Q: How does a binder grip a surface where greasy side chains sit among acidic ones, so that covering the first means also finding partners for the second? The target is a toxin from Cytophagales: MVLYQLSPAAEEDLIAIWLYLAENASEQVADNIIDELSDACQHLAQNPLTGRNRNELRKDLRSFPVSSYLIFYDIIALNHIVVRRVLHQRRDVNTILEG

The starting design is a 94-residue minibinder: MVRKVNFNPEEAEQAERLVRVARRLLRILAIGGGRNDPAFLKELYRRKFIEFVRKHTSDPELIEYYREVMDELFDRGYAEVRRKVEERERRARQ

The predicted pose of the binder on its target:
């Protein structure tokens, strides 16, 4: 069984991304980005080692870029990931992830 | 449960957009998130949607209307939206 789940913080990140893009670009752009992020999460669950190891930020954390965003995730088990955050690439991820 | 509001044309157009946003957020809550507590998801939905509504109106009657609409959308619709997202994700994995 292939599974990904979003942490509470990642769920909030997706909502914020959609609302930001809907207001500052268009609902179509916002929908497309969310669909790309969702599709990427499904692919990462199937191939969890695809993302870059980010031990410099948090032990065993991995990241994967999609458009202007980074998906940060943990591998829970074979074909099972938890997405921890979805953040814009230009943000200071060191400060954000320290919580 | 949803109060009646007499909309002028500008308010009616705004309501169509904001109700569409509320429906869209429901789908985003359903994506991959079926393991999160539904009470948490509803409170997140309330907070983020009402925050967005307040950018578009300060009328307390309209704000309460939108709160009632989103509560009804979640209570009556989240489970079905979640099932559809799960089915789509299952098919994509095959």
């Amino acid at each position: 069984m292939v599974l990904y789940q979003l942490s509470p913080a990642a769920e909030e990140d997706l909502i914020a991304i959609w609302l930001y893009l809907a207001e500052n670009a268009s609902e179509q752009v916002a929908d497309n980005i969310i669909d790309e992020l969702s599709d990427a999460c499904q692919h990462l669950a199937q191939n969890p080692l695809t993302g870059r190891n980010r031990n410099e930020l948090r032990k065993d954390l991995r990241s994967f870029p999609v458009s202007s965003y980074l998906i940060f995730y943990d591998i829970i088990a074979l074909n099972h990931i938890v997405v921890r955050r979805v953040l814009h690439q230009r943000r200071d991820v060191n400060t954000i992830l320290e919580g | 449960m949803v109060r009646k509001v007499n909309f002028n044309p500008e308010e009616a157009e705004q309501a169509e957009r904001l109700v569409r946003v509320a429906r869209r957020l429901l789908r985003i809550l359903a994506i991959g998130g079926g393991r999160n507590d539904p009470a948490f998801l509803k409170e997140l939905y309330r907070r983020k949607f009402i925050e967005f509504v307040r950018k578009h109106t300060s009328d307390p009657e309209l704000i309460e209307y939108y709160r009632e609409v989103m509560d009804e959308l979640f209570d009556r619709g989240y489970a079905e939206v979640r099932r559809k997202v799960e089915e789509r994700e299952r098919r994509a994995r095959q």

A: Its first two helices lie against the target's L14, I15, W18 and L19, while its arginines and a lysine meet the surrounding acids. All structures and outcomes here are computed predictions, untested by experiment. Each trial alters the best design so far, the incumbent.

Q: What comes of the first trial, I28W in helix 1 with K48M in helix 2?

A: The pair is predicted to be strongly damaging. Binder I28 rests on the target's L14, I15 and W18, and binder K48 on its I15; after the swaps, the model cannot place the binder reliably. Tryptophan may be too bulky here, but either swap could be responsible.

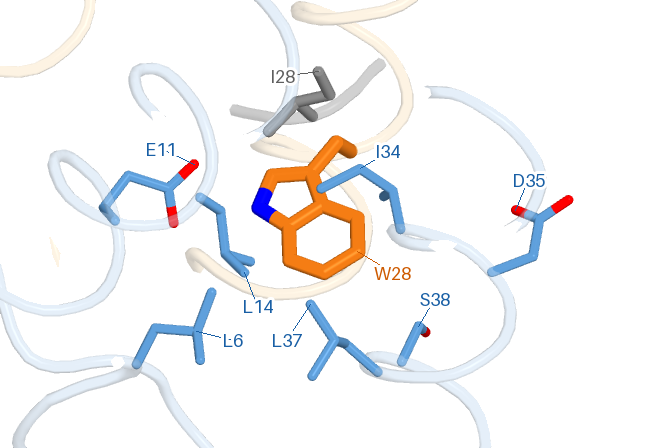
I28W, overlaid on the earlier design's pose near target L14, I34 and S38, with the old side chain gray, the new one orange and target residues blue. Only one of the repeated predictions is pictured each time, with dashes for its possible hydrogen bonds; the text follows the consensus of the predictions, so the two can differ.

Q: What about G32Y, at the end of helix 1?

A: It is predicted to be advantageous and becomes the incumbent. Glycine offers only a backbone hydrogen bond to target L6. Tyrosine nestles against target Y4, L6, L14 and S38 and hydrogen-bonds to the backbone of I34 and S38. That added coverage probably outweighs binder L29 drawing away from target E11 and I15.

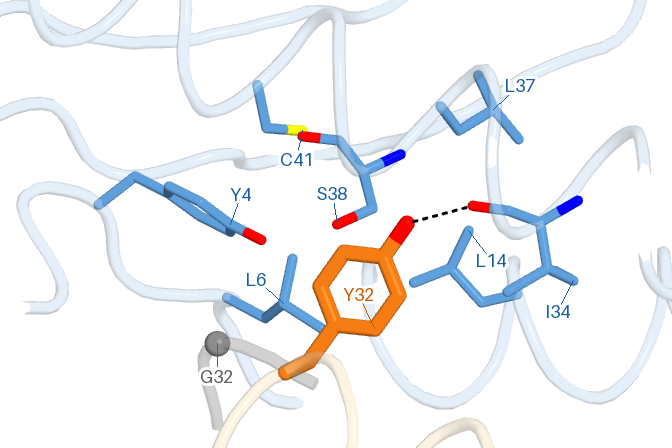
G32Y among target Y4, L6, L14, I34 and S38.

Q: And F7R, in a loop, together with K48D?

A: By the model, this variant is much less likely to bind. Binder F7 has no lasting contact with the target, whereas K48 in the incumbent lies along target I15 and A16 and forms a salt bridge with E12. No dependable complex emerges after the swaps. Aspartate may repel target E12, though losing F7 could also disturb the binder's fold.

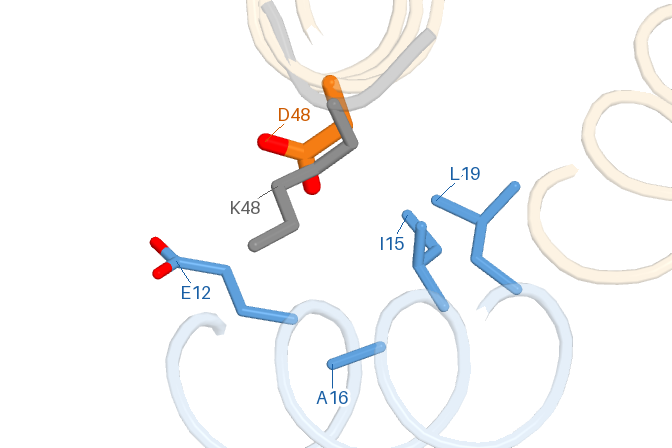
K48D beside target E12, I15, A16 and L19.

Q: How does N36K, in the loop after helix 1, fare with R47Y in helix 2?

A: Together they are predicted to be severely damaging. Binder N36 touches target P8 and hydrogen-bonds to E11 and the L6 backbone, while binder R47 pairs with target E12. The variant has no convincing placement. Both swaps replace polar partners of the target, and their costs cannot be separated.

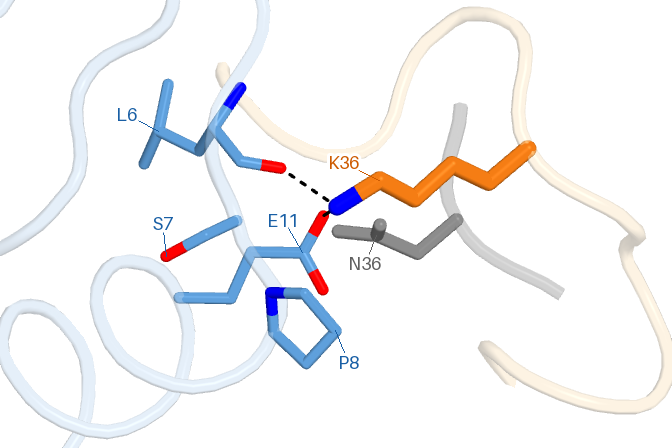
N36K near target L6, S7, P8 and E11.

Q: What does F40Y do in helix 2?

A: It makes the design far less likely to bind, by the model. Phenylalanine sits against target P8, whereas tyrosine instead hydrogen-bonds to target E11, and binder L25 also loses touch with target W18. Aromatic rings pack well on proline, and the new hydrogen bond apparently cannot make up for the lost packing.

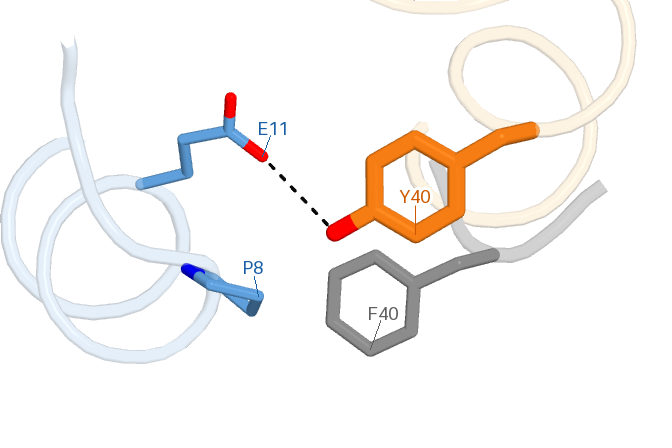
F40Y with target P8 and E11.

Q: What happens with R20D in helix 1 and L41K in helix 2?

A: This trial is predicted to be damaging. Binder R20 forms a salt bridge with target E27, and aspartate puts a like charge there instead. Lysine at binder position 41 turns packing against target E11 into a salt bridge, but binder N36 loses its hold on target L6, P8 and E11. Either the repulsion or the loosened loop could account for the result.

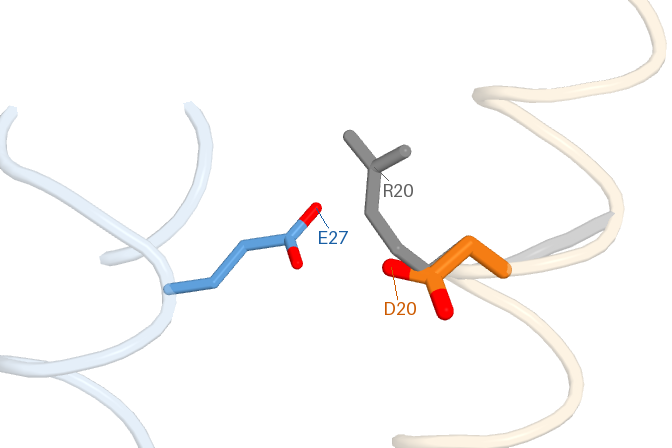
R20D facing target E27.

Q: What of the neighbouring swaps I28M and L29I?

A: They are predicted to be highly damaging. Methionine keeps isoleucine's contacts with target I15, W18 and I34 but misses L14. Binder position 29 goes from grazing target E11 to leaning on I15, and binder R27 loses its salt bridge to target D35. Both swaps keep the side chain hydrophobic, which suggests that shape matters too.

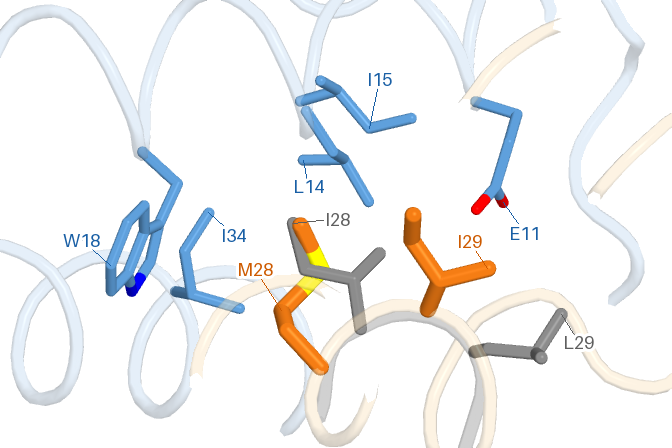
I28M and L29I near target E11, L14, I15, W18 and I34.

Q: And N36F on its own?

A: The model makes binding much less likely. The ring lies against target S7 and P8, but cannot supply asparagine's hydrogen bonds to target E11 and the L6 backbone. Binder I28 also slips off target L14. Nonpolar bulk seems a poor substitute for a small amide here.

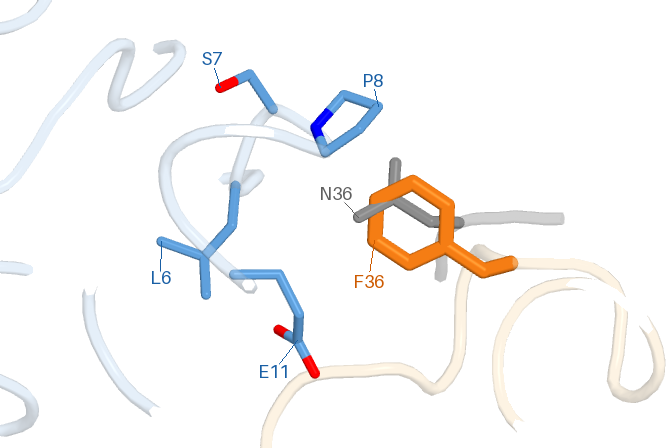
N36F beside target L6, S7, P8 and E11.

Q: How does L41V turn out?

A: It is predicted to be strongly damaging. Leucine rests against target E11, and with valine the model finds no trustworthy arrangement of the two proteins. Valine is shorter and less favorable in a helix, so reach or helix stability may suffer, though that contact alone hardly explains so large an effect.

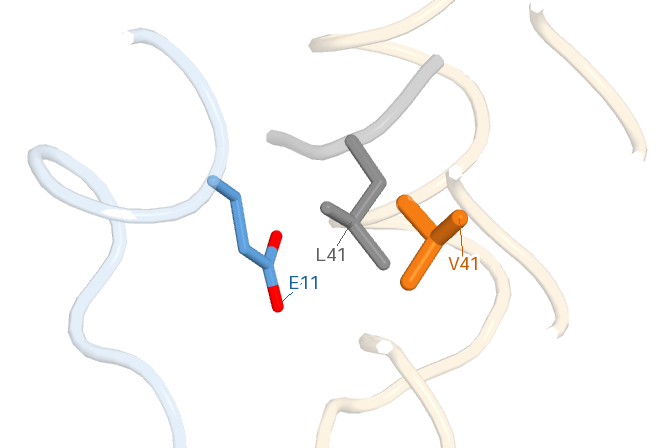
L41V next to target E11.

Q: What about I28V?

A: This design is far less likely to bind, by the model. One carbon smaller than isoleucine, valine still meets target W18 and I34 but no longer L14 or I15. Binder L25 and L29 pick up target I15, apparently without compensating, and binder N36 lets go of target L6 and P8.

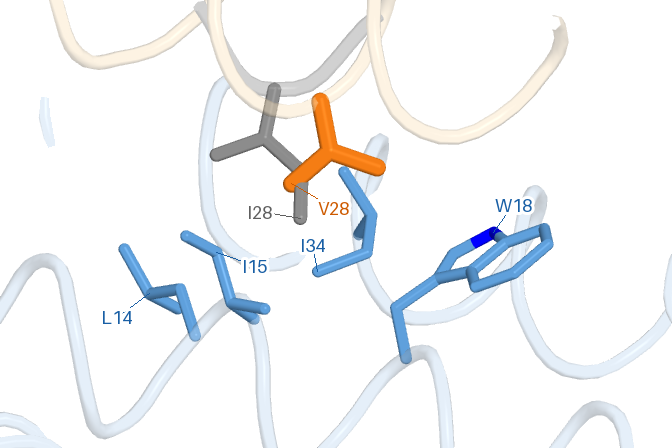
I28V among target L14, I15, W18 and I34.

Q: Suppose I28Y comes with L44R, in helix 2?

A: The combination is predicted to be severely damaging. Binder I28 sits in the target's hydrophobic patch and binder L44 spans target E11, E12 and I15, whereas the variant cannot be positioned with confidence. Tyrosine may crowd the patch, and arginine may bury a charge against target I15 despite the nearby acids.

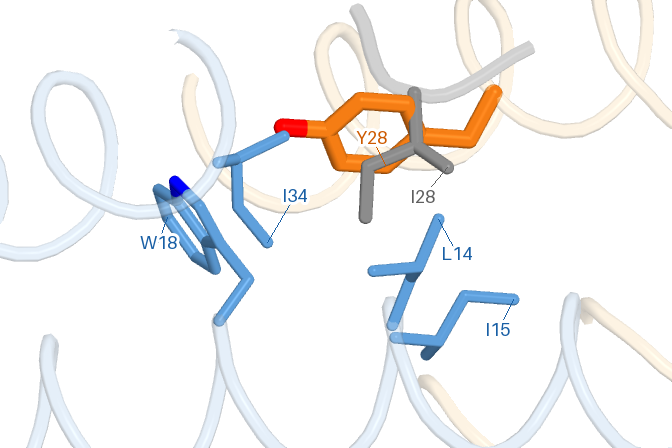
I28Y with target L14, I15, W18 and I34.

Q: What does the model make of N36R?

A: It finds the variant much less likely to bind. Arginine retains asparagine's contacts with target P8 and the L6 backbone, and forms a salt bridge with target E11. Farther away, however, binder R27 loses its salt bridge to target D31. Accommodating the longer side chain may shift the binder, so a swap that looks good locally can cost contacts elsewhere.

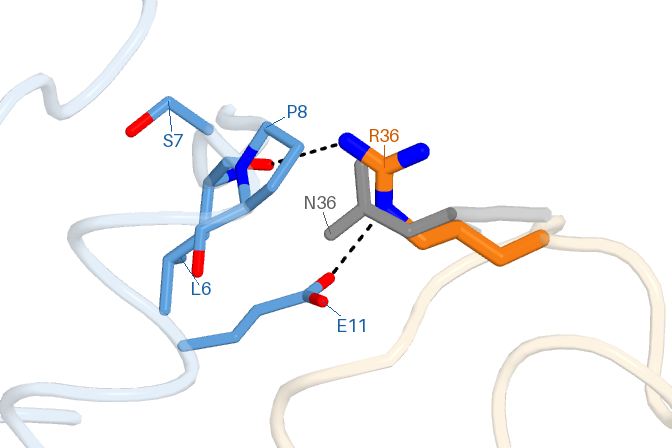
N36R near target L6, S7, P8 and E11.

Q: And Y32G with G33E, where helix 1 runs into the loop?

A: The pair is predicted to be advantageous and gives the new incumbent. Restoring glycine gives up tyrosine's packing and hydrogen bonds, leaving only a brush with target L6, while binder I31 settles against target S38. Binder position 33 makes no persistent contact before or after, so the contacts do not explain the gain. Glutamate might steady a flexible run of glycines.

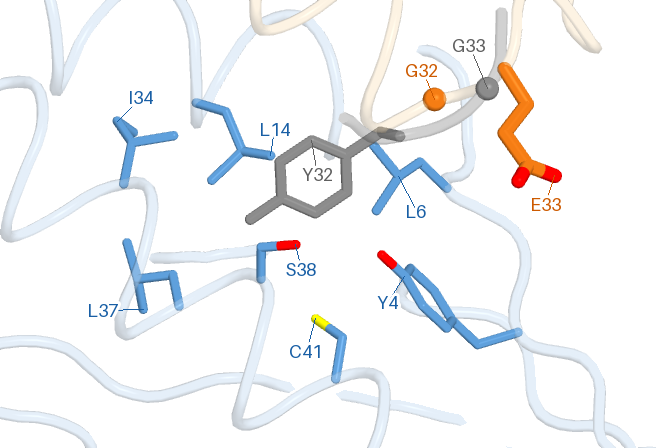
Y32G and G33E, shown with target Y4, L6, L14, I34 and S38.

Q: What follows from L25G in helix 1 and F52K in helix 2?

A: They are predicted to be highly damaging. Binder L25 covers target I15, W18 and L19, and binder F52 lies against target L19 and E23. Without them, no reliable complex is predicted. Both swaps remove hydrophobic cover, and glycine may also weaken the helix, so neither can take the blame alone.

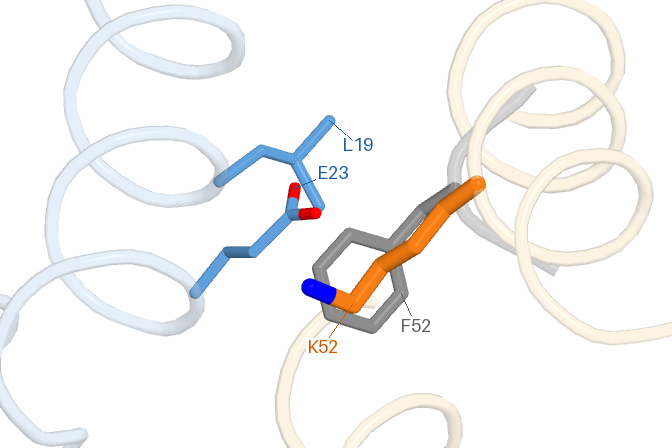
F52K beside target L19 and E23.

Q: How about R24E, in helix 1?

A: By the model, binding becomes far less likely. Arginine lies against target W18 and forms salt bridges with target E27 and D31. With glutamate, the binder's placement is uncertain, plausibly because a negative charge now faces both acids.

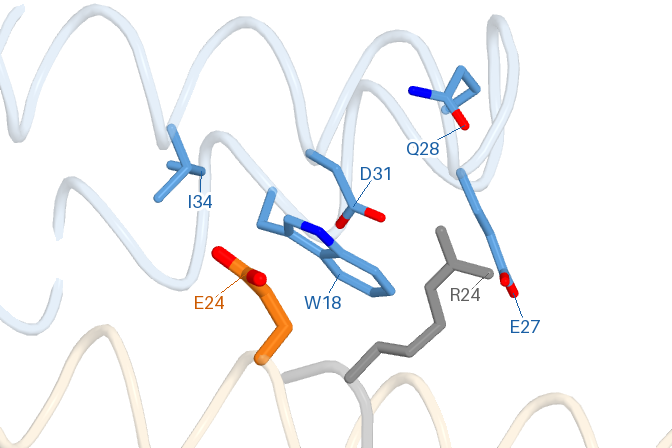
R24E near target W18, E27 and D31.

Q: And R27F, a turn along the same helix?

A: It is predicted to be strongly damaging. Arginine pairs with target D31 and D35, while the phenylalanine variant has no well-defined binding position. A nonpolar ring would probably shield those acids from water without offering them a partner.

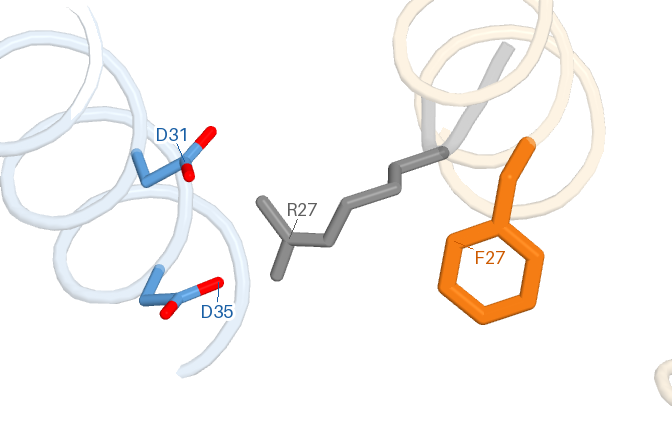
R27F, overlaid on the earlier design's pose, with target D31 and D35.

Q: Which design stands best overall?

A: The one from the Y32G and G33E trial, which by the model is far more likely to bind than the start: MVRKVNFNPEEAEQAERLVRVARRLLRILAIGEGRNDPAFLKELYRRKFIEFVRKHTSDPELIEYYREVMDELFDRGYAEVRRKVEERERRARQ

Because position 32 returns to glycine, G33E is the only swap carried through. The predicted gain over the start therefore belongs to it, although it has no steady contact with the target. How it would combine with binder Y32 is unknown.

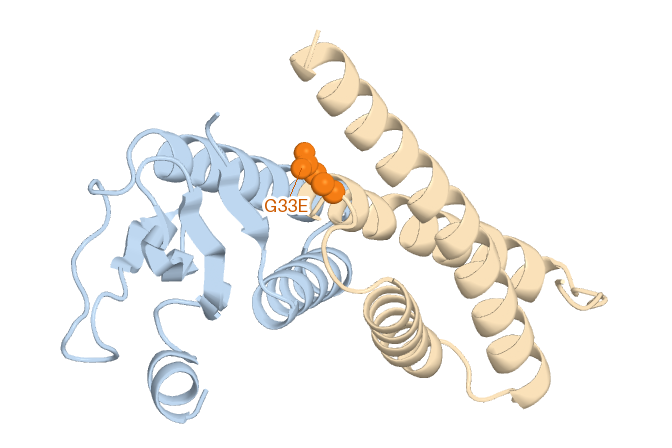
The whole final complex, with the target pale blue, the binder pale orange and the G33E side chain as orange spheres.

Q: So what does this target want from a binder?

A: The predictions favor a closely fitted hydrophobic center. Binder V21, L25, I28, L44 and F52 cover the target's L14, I15, W18 and L19, with isoleucine preferred at position 28. Around that center they favor positive charge: binder R20, R24 and R27 against target E27, D31 and D35, and binder R47 against target E12.

Near target L6, P8 and E11, they favor a small amide at binder position 36, phenylalanine at 40 and leucine at 41, with binder Y45 also hydrogen-bonding to target E11. At binder position 33 they prefer glutamate to glycine.

They argue against acidic or nonpolar replacements for the helix 1 arginines, valine at 28 or 41, tyrosine at 40 and larger side chains at 36. Aromatic rings at 28 and replacements for binder K48 also look unfavorable, though that evidence comes only from paired swaps.